Side chains at the interface of a nanobody and a PqqD family protein

The surface covered by this nanobody is largely helical, mixing hydrophobic and acidic side chains, with strands and loops alongside. It belongs to a PqqD family protein from Nocardioides. All structures and binding effects described here are computed predictions, and none has been measured in an experiment.

Target sequence: MRIDDTTTLRRNPSALGTSTGDTMVLLDERGEYLELNPVGVSVWECLEQPTTFGALVLLLATEYGAAAAQVRGDVLPFLDELAERGLVLLT

Starting nanobody sequence: QVQLVESGGGLVQAGGSLRLSCAASGFTFSTTAMGWYRQAPGKQRELVAAIGSRGNTNYADFVKGRFTISRGNAKNTVYLQMNSLSVEDTAVYYCATIDNFRKDSDHGPYWGQGTQVTVSS

Predicted complex (target, then binder):
């Protein structure tokens, strides 16, 4: 599974989650919980609408004042995990 | 209640310029990151430019230095200066809040109604 800047990311509409302050817990397809830290919550919130990976990087870089290359490196492994768990769909 | 009102769109010839404005109210503008999006007929809405509360900016690759996003916090307004327009820039342009989902327990991105930009060849 390869994600590039043109890959569209969206939440799996069947994914279930609950917020707890600055964090969130998602339930994956296997019935296992995934806890999101504040950055993970920001990623999840950005996906409220379908969003390309390139756009996601720009939104996060803008909010945190970080370099786009650093954001890519930090976020890509996390997105790979979300996709593997069926929480995010790629197209 | 949150309101975003875009203005400044219109018909322009290729190579021309337009300046869009987005007047904001109903939230703390100075601490909110803002963005411009566009949607051409038959396409998904796409990010054009984003500006953080500290004035930091990011642009989509297709902008290629032609557009500049800015903000006037004293006027609660975000701007998009668009230069060197081409037919591919024809779209409805929307301003929106971004990345402040956690600050106010209100989790919707807020969108304006949009302003039409039409570039003739």
């Amino acid at each position: 599974m390869r994600i590039d800047d043109t890959t569209t990311l969206r939440r799996n509409p069947s994914a279930l989650g609950t917020s707890t302050g600055d964090t969130m817990v998602l339930l994956d397809e296997r019935g296992e919980y995934l806890e999101l830290n504040p950055v993970g919550v920001s990623v999840w919130e950005c996906l409220e609408q379908p969003t390309t990976f390139g756009a996601l990087v720009l939104l996060l870089a803008t909010e945190y004042g970080a370099a786009a290359a650093q954001v890519r490196g930090d976020v890509l492994p996390f997105l790979d995990e979300l996709a593997e768990r069926g929480l995010v769909l790629l197209t | 209640q949150v309101q975003l009102v875009e203005s400044g769109g219109g018909l322009v010839q290729a190579g021309g310029s337009l300046r869009l404005s987005c007047a904001a109210s109903g939230f703390t503008f100075s601490t909110t990151a803002m963005g411009w999006y566009r949607q051409a007929p038959g396409k998904q809405r796409e990010l054009v430019a984003a500006i953080g509360s500290r004035g930091n900016t990011n642009y989509a690759d297709f902008v290629k230095g032609r557009f500049t996003i800015s903000r006037g916090n004293a006027k609660n307004t975000v701007y998009l200066q668009m230069n060197s327009l081409s037919v591919e820039d024809t779209a409805v342009y929307y301003c929106a809040t971004i990345d402040n989902f956690r600050k106010d327990s209100d989790h919707g991105p807020y969108w304006g109604q949009g302003t039409q930009v039409t570039v003739s060849s």

Residues are numbered sequentially along each chain, without an antibody numbering scheme. Target residues are always marked as such, and all others belong to the binder. Each candidate makes its swaps on the current lead, the best design so far, beginning with the starting sequence.

What's the verdict on N58T/D99H/R102T? Unfavourable, with weaker predicted binding. One swap sits in CDR2 and two in CDR3. Neither the start nor this candidate can be placed reliably on the target, so contacts cannot explain the difference.

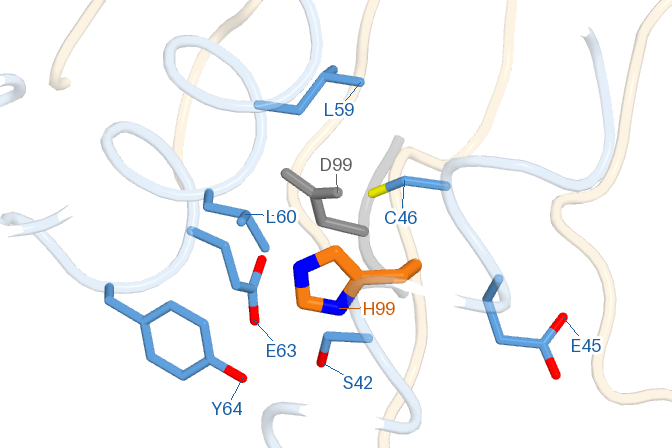
D99H is shown with the old side chain in gray, the new one in orange and target residues, including S42, E45 and E63, in blue. Only one of the repeated predictions is pictured each time, with dashes for its possible hydrogen bonds; the text goes by what most predictions agree on, which may be fewer bonds.

True or false: A33S/F101R/G108R binds less tightly than the current lead? False; it is predicted to bind more tightly, and all three swaps carry forward. The binder now takes up a defined position. S33 in CDR1 grazes target T62 and E63, while in CDR3, R101 rests against target Y64 and R108 finds no lasting partner. Added positive charge may suit this acidic surface, but no single swap can take the credit.

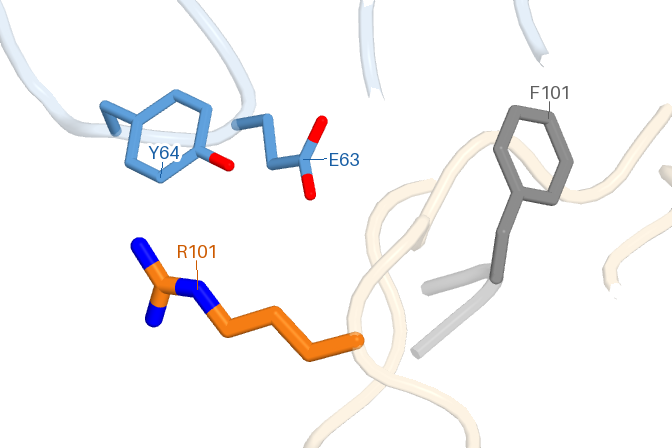
F101R is shown near target E63 and Y64, with the old binder laid onto the new pose.

May I ask whether N100L is bad news for binding? No, it is very good news: predicted binding improves greatly, and this becomes the current lead. In CDR3, N100 lies against target S42, E45 and E63, hydrogen bonding to the last. L100 contacts target S42, C46, L59, L60 and E63, and its backbone bonds to target S42. Leucine probably wins by filling a hydrophobic pocket that a polar amide serves poorly. Elsewhere, S33 gains a hydrogen bond to target E63, while I98 lets go of target T62 and H107 of target E45.

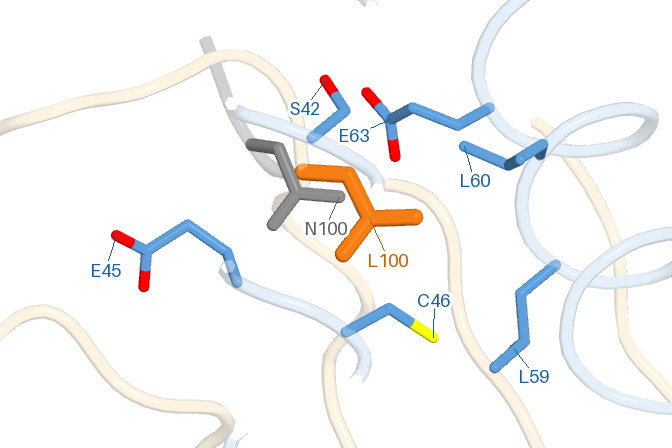
N100L is shown among target S42, E45, C46, L59, L60 and E63.

Would you expect Y59F/R101A to loosen the binder's hold? Yes, the modelled hold loosens. Position 59 in CDR2 only brushes target L58 with either ring. A101 still sits against target E63 and Y64, but lacks arginine's hydrogen bond to the backbone of target E63. That loss is a plausible cause, though the two swaps are not separated.

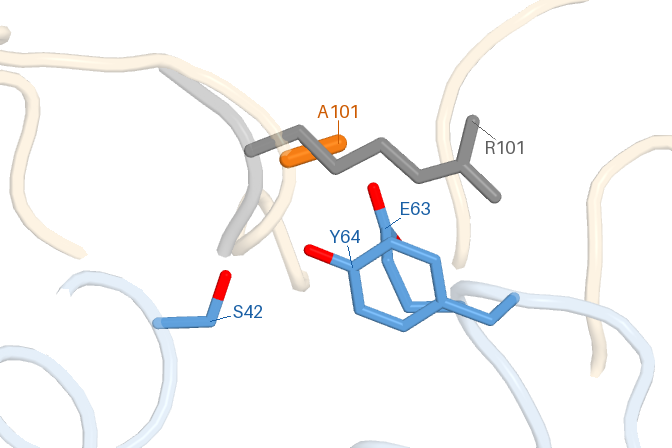
R101A is shown beside target S42, E63 and Y64.

Does I51S/L100Y improve recognition of the target? No, predicted recognition is far worse, and the binder has no dependable placement. In the current lead, I51 in CDR2 hardly meets target T62, whereas L100 is well surrounded. Tyrosine may be too bulky for that pocket, although serine at 51 could also unsettle CDR2.

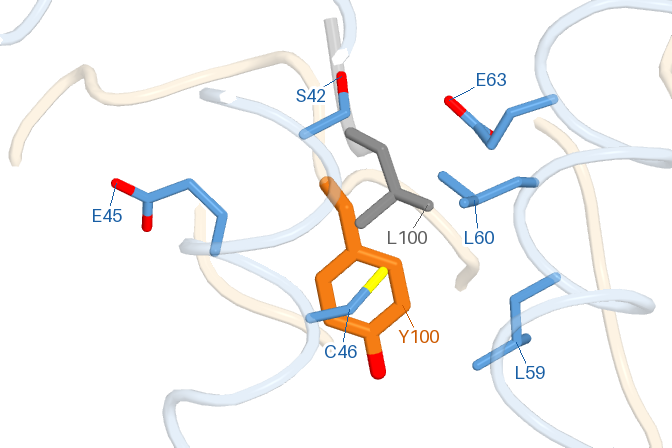
L100Y is shown with target residues including C46, L59 and L60.

What's the verdict on N56H/R101E? Strongly unfavourable, with much weaker computed binding. N56 in CDR2 hydrogen bonds to the backbone of target T62, and R101 to that of target E63. With both replaced, no convincing complex emerges. Glutamate cannot donate arginine's bond and may be repelled by target E63, but histidine could share the blame.

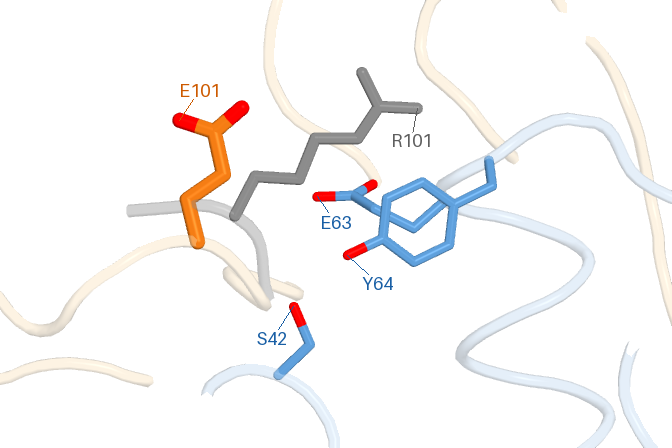
R101E is shown near target S42, E63 and Y64.

True or false: N58V/I98R/R108N binds less tightly than the current lead? True, far less tightly in the prediction. Before the swaps, N58 touches target L58 and hydrogen bonds to target T62, I98 in CDR3 leans on target L59 and E63, and R108 forms a salt bridge with target E48. Afterwards the binder's position is uncertain. Each swap changes the chemistry behind a contact, so any of them could matter.

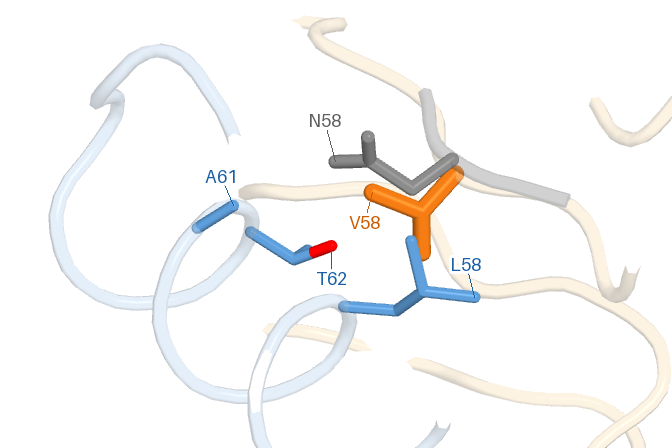
N58V is shown near target L58, A61 and T62, with the variant laid onto the earlier design's pose.

Is R101M bad news for binding? Yes, predicted binding weakens. Methionine keeps the packing against target E63 and Y64, and H107 gains contact with target E45, but the hydrogen bond to the backbone of target E63 disappears. This lone swap suggests that arginine's charged tip supplies something a long nonpolar chain cannot.

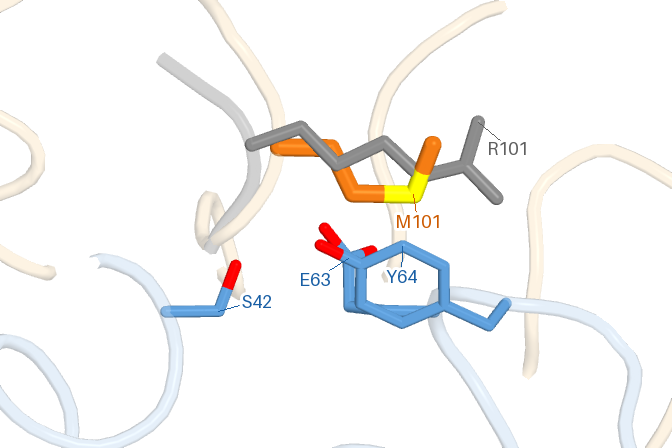
R101M is shown alongside target S42, E63 and Y64.

Would you expect R108K to loosen the hold? No, the predicted hold is about the same, and R108 stays. Lysine keeps the positive charge but has no steady partner in place of the salt bridge to target E48. That particular bridge therefore seems to add little.

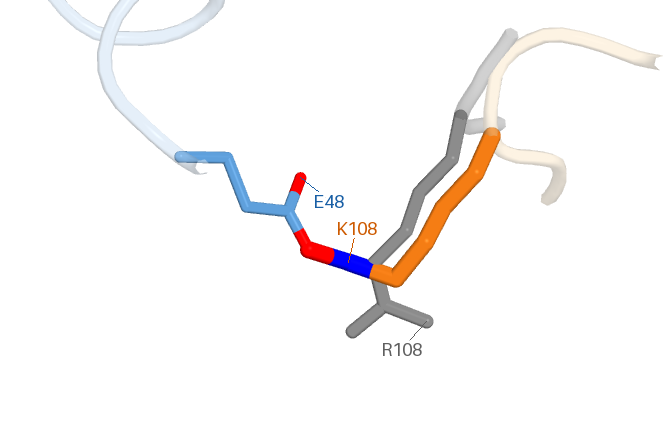
R108K is shown with target E48.

Does K103F/P109D confer better recognition? No, modelled recognition is essentially unaffected, and neither CDR3 swap is kept. K103 lies against target D22 and V41, and phenylalanine adds target P38 to these. Position 109 makes no lasting contact either way, and S33 loses its hydrogen bond to target E63. The gain and loss may cancel, or both may be minor.

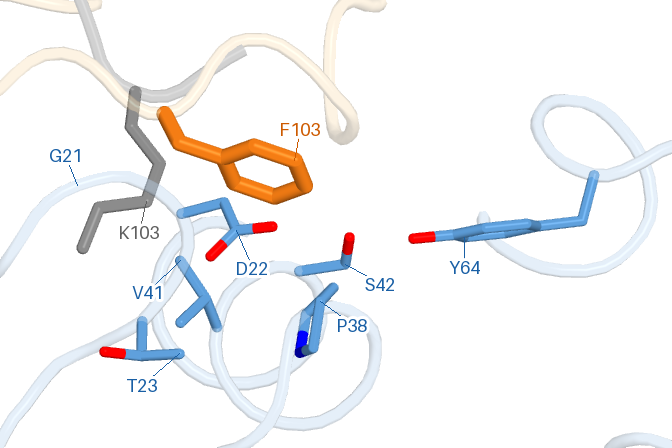
K103F is shown with target residues including D22, P38 and V41.

What's the verdict on N58H/Y59W? Unfavourable, as binding is predicted to weaken. Histidine keeps the hydrogen bond to target T62 but shifts its packing from target L58 to target A61. Tryptophan, like tyrosine, only skims target L58. Elsewhere, R101 gains a backbone hydrogen bond to target E63 and H107 meets target E45, so the contacts do not readily explain the decline.

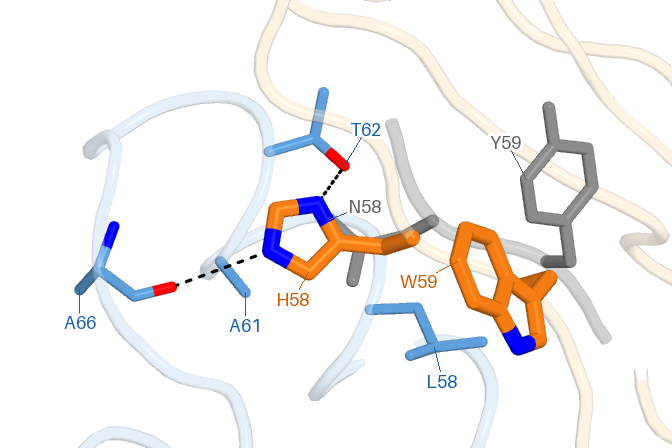
N58H and Y59W are shown near target L58, A61, T62 and A66.

True or false: L100H binds less tightly than the current lead? True, according to the prediction. Histidine touches target S42, E45 and C46, and its backbone bonds to target E63, but it misses target L59 and L60. S33 also loses its hydrogen bond, while H107 picks up target E45. A polar ring appears to be a poor substitute for leucine among these hydrophobic residues.

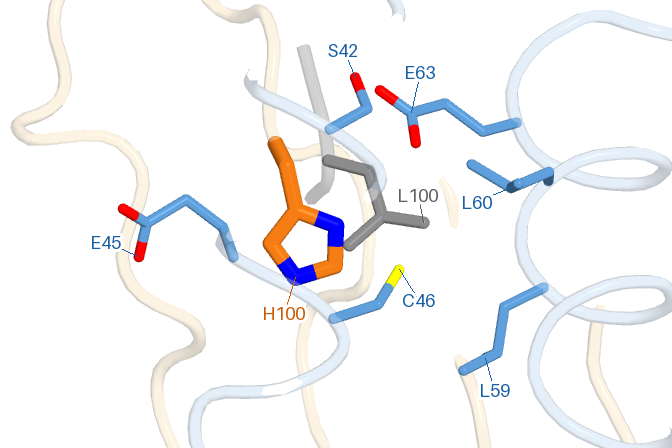
L100H is shown among target S42, E45, C46, L59, L60 and E63.

Might N56T/R101L be bad news for binding? Yes, very bad: computed binding falls sharply. T56 scarcely reaches target T62, losing asparagine's bond to its backbone. L101 still packs against target E63 and Y64 and bonds to the former through its own backbone, but its side chain cannot donate a hydrogen bond. Losing the side-chain bonds at both positions probably explains the size of the drop.

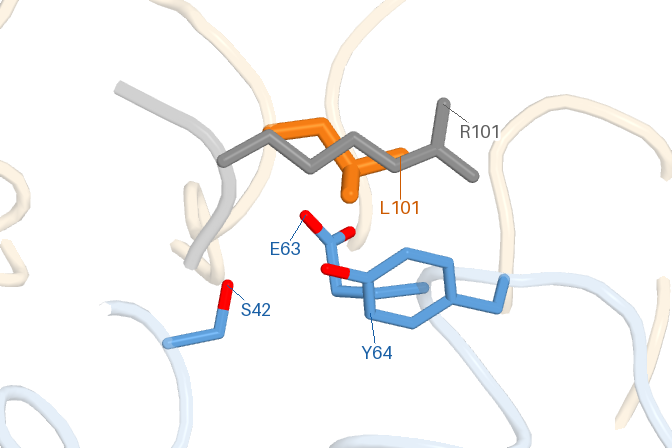
R101L is shown next to target S42, E63 and Y64.

Would you expect T57A/K103A to loosen the hold? No, the modelled hold is roughly unchanged, and the current lead stays. Position 57 in CDR2 has no regular partner before or after. A103 gives up lysine's contact with target V41, stays against target D22 and gains a backbone hydrogen bond to target S19. The long lysine side chain looks dispensable.

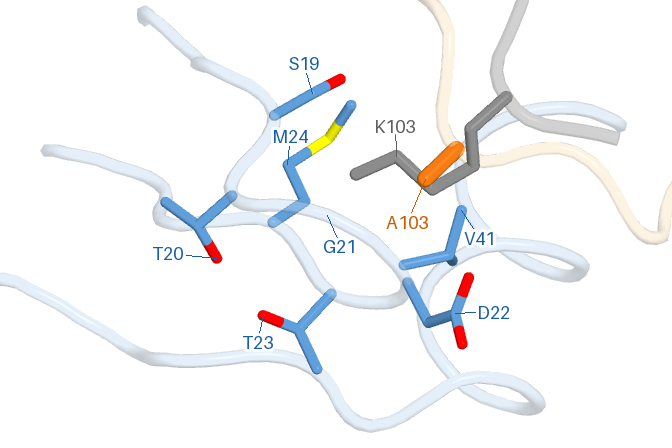
K103A is shown with target residues including S19, D22 and V41.

Does L100P/K103P improve recognition? No, predicted recognition worsens greatly, and the binder shifts on the target. P100 touches only target E45, and P103 makes no stable contact. R101 leaves target E63 and Y64 for a salt bridge with target D22. Proline lacks a backbone NH and restricts the chain, so this pair may distort CDR3 as well as removing leucine's packing.

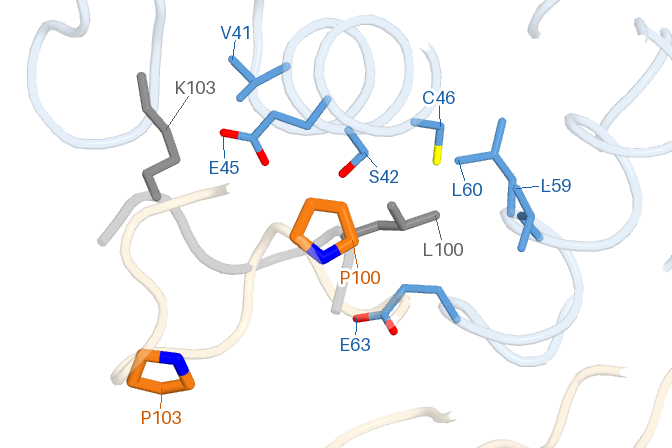
L100P and K103P are shown with target residues including V41, S42, E45 and L59.

What's the verdict on K103A/S105P? Favourable: predicted binding improves, and both swaps enter the current lead. A103 keeps lysine's contacts with target D22 and V41, adds target T23 and bonds through its backbone to target S19. Further along CDR3, S105 has no steady partner, whereas P105 settles against target G17, T18 and M24. Since K103A is neutral alongside T57A, proline's new packing is the likelier source of the gain, though S105P is not tested alone.

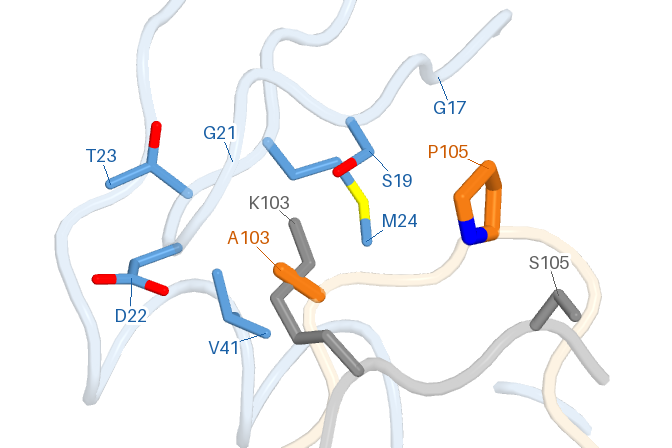
K103A and S105P are shown with target residues including G17, S19, D22 and M24.

True or false: L100R/R101Y binds less tightly than the current lead? True, it is expected to bind far less tightly. R100 retains contact with target E45 and C46 but loses target L59 and L60. Y101 only grazes target S42 and E63, whereas R101 now has both a hydrogen bond and a salt bridge to target E63. S33 and A103 also lose their hydrogen bonds. A charge in the hydrophobic pocket and the missing arginine at 101 may both contribute.

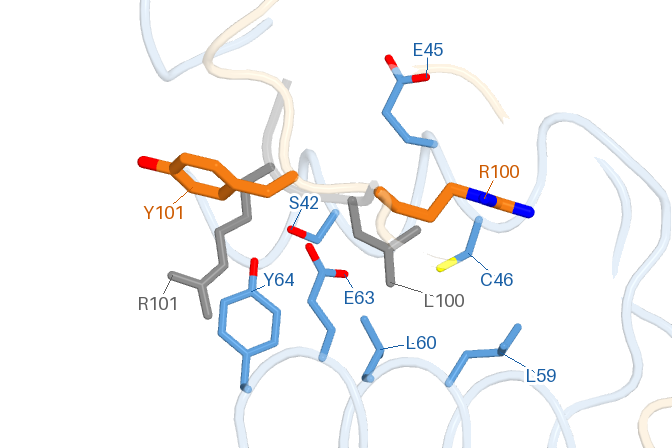
L100R and R101Y are shown with target residues including C46, L59, E63 and Y64.

The best design overall is A33S/N100L/F101R/K103A/S105P/G108R, with a confidently modelled interface and far better predicted binding than the start.

Final nanobody sequence: QVQLVESGGGLVQAGGSLRLSCAASGFTFSTTSMGWYRQAPGKQRELVAAIGSRGNTNYADFVKGRFTISRGNAKNTVYLQMNSLSVEDTAVYYCATIDLRRADPDHRPYWGQGTQVTVSS

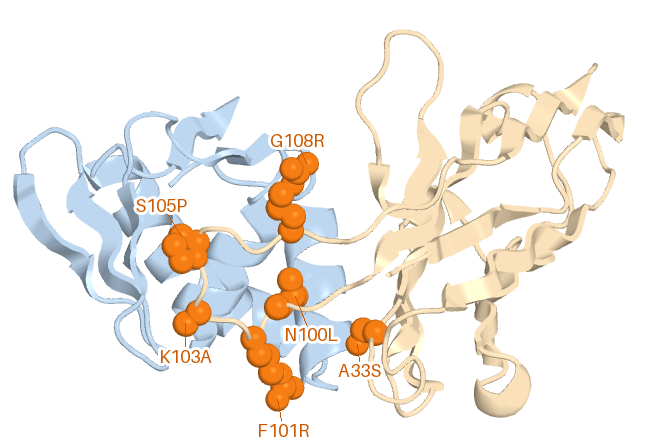
The whole final complex is shown with the target in pale blue, the binder in pale orange and the side chains that differ from the start as orange spheres.

The predictions favour an interface centred on CDR3. Position 100 wants a medium-sized hydrophobic side chain, with leucine reaching target C46, L59 and L60. Position 101 does best with arginine, which combines packing against target Y64 with polar bonds to target E63. Alanine at 103 together with proline at 105 extends the contact along the target's strands and the loop between them.

Around this centre, the predictions favour keeping N56 and N58 for hydrogen bonds to target T62, S33 for one to target E63, and I98 against target L59, though the evidence for each comes from combined swaps. Framework L47 rests on target A55, L58 and L59, and W111 on target Q49, but neither is varied. Position 108 accepts lysine about as well as arginine. The changes to avoid are polar, charged or bulky aromatic residues at 100, loss of the arginine at 101, and paired prolines at 100 and 103.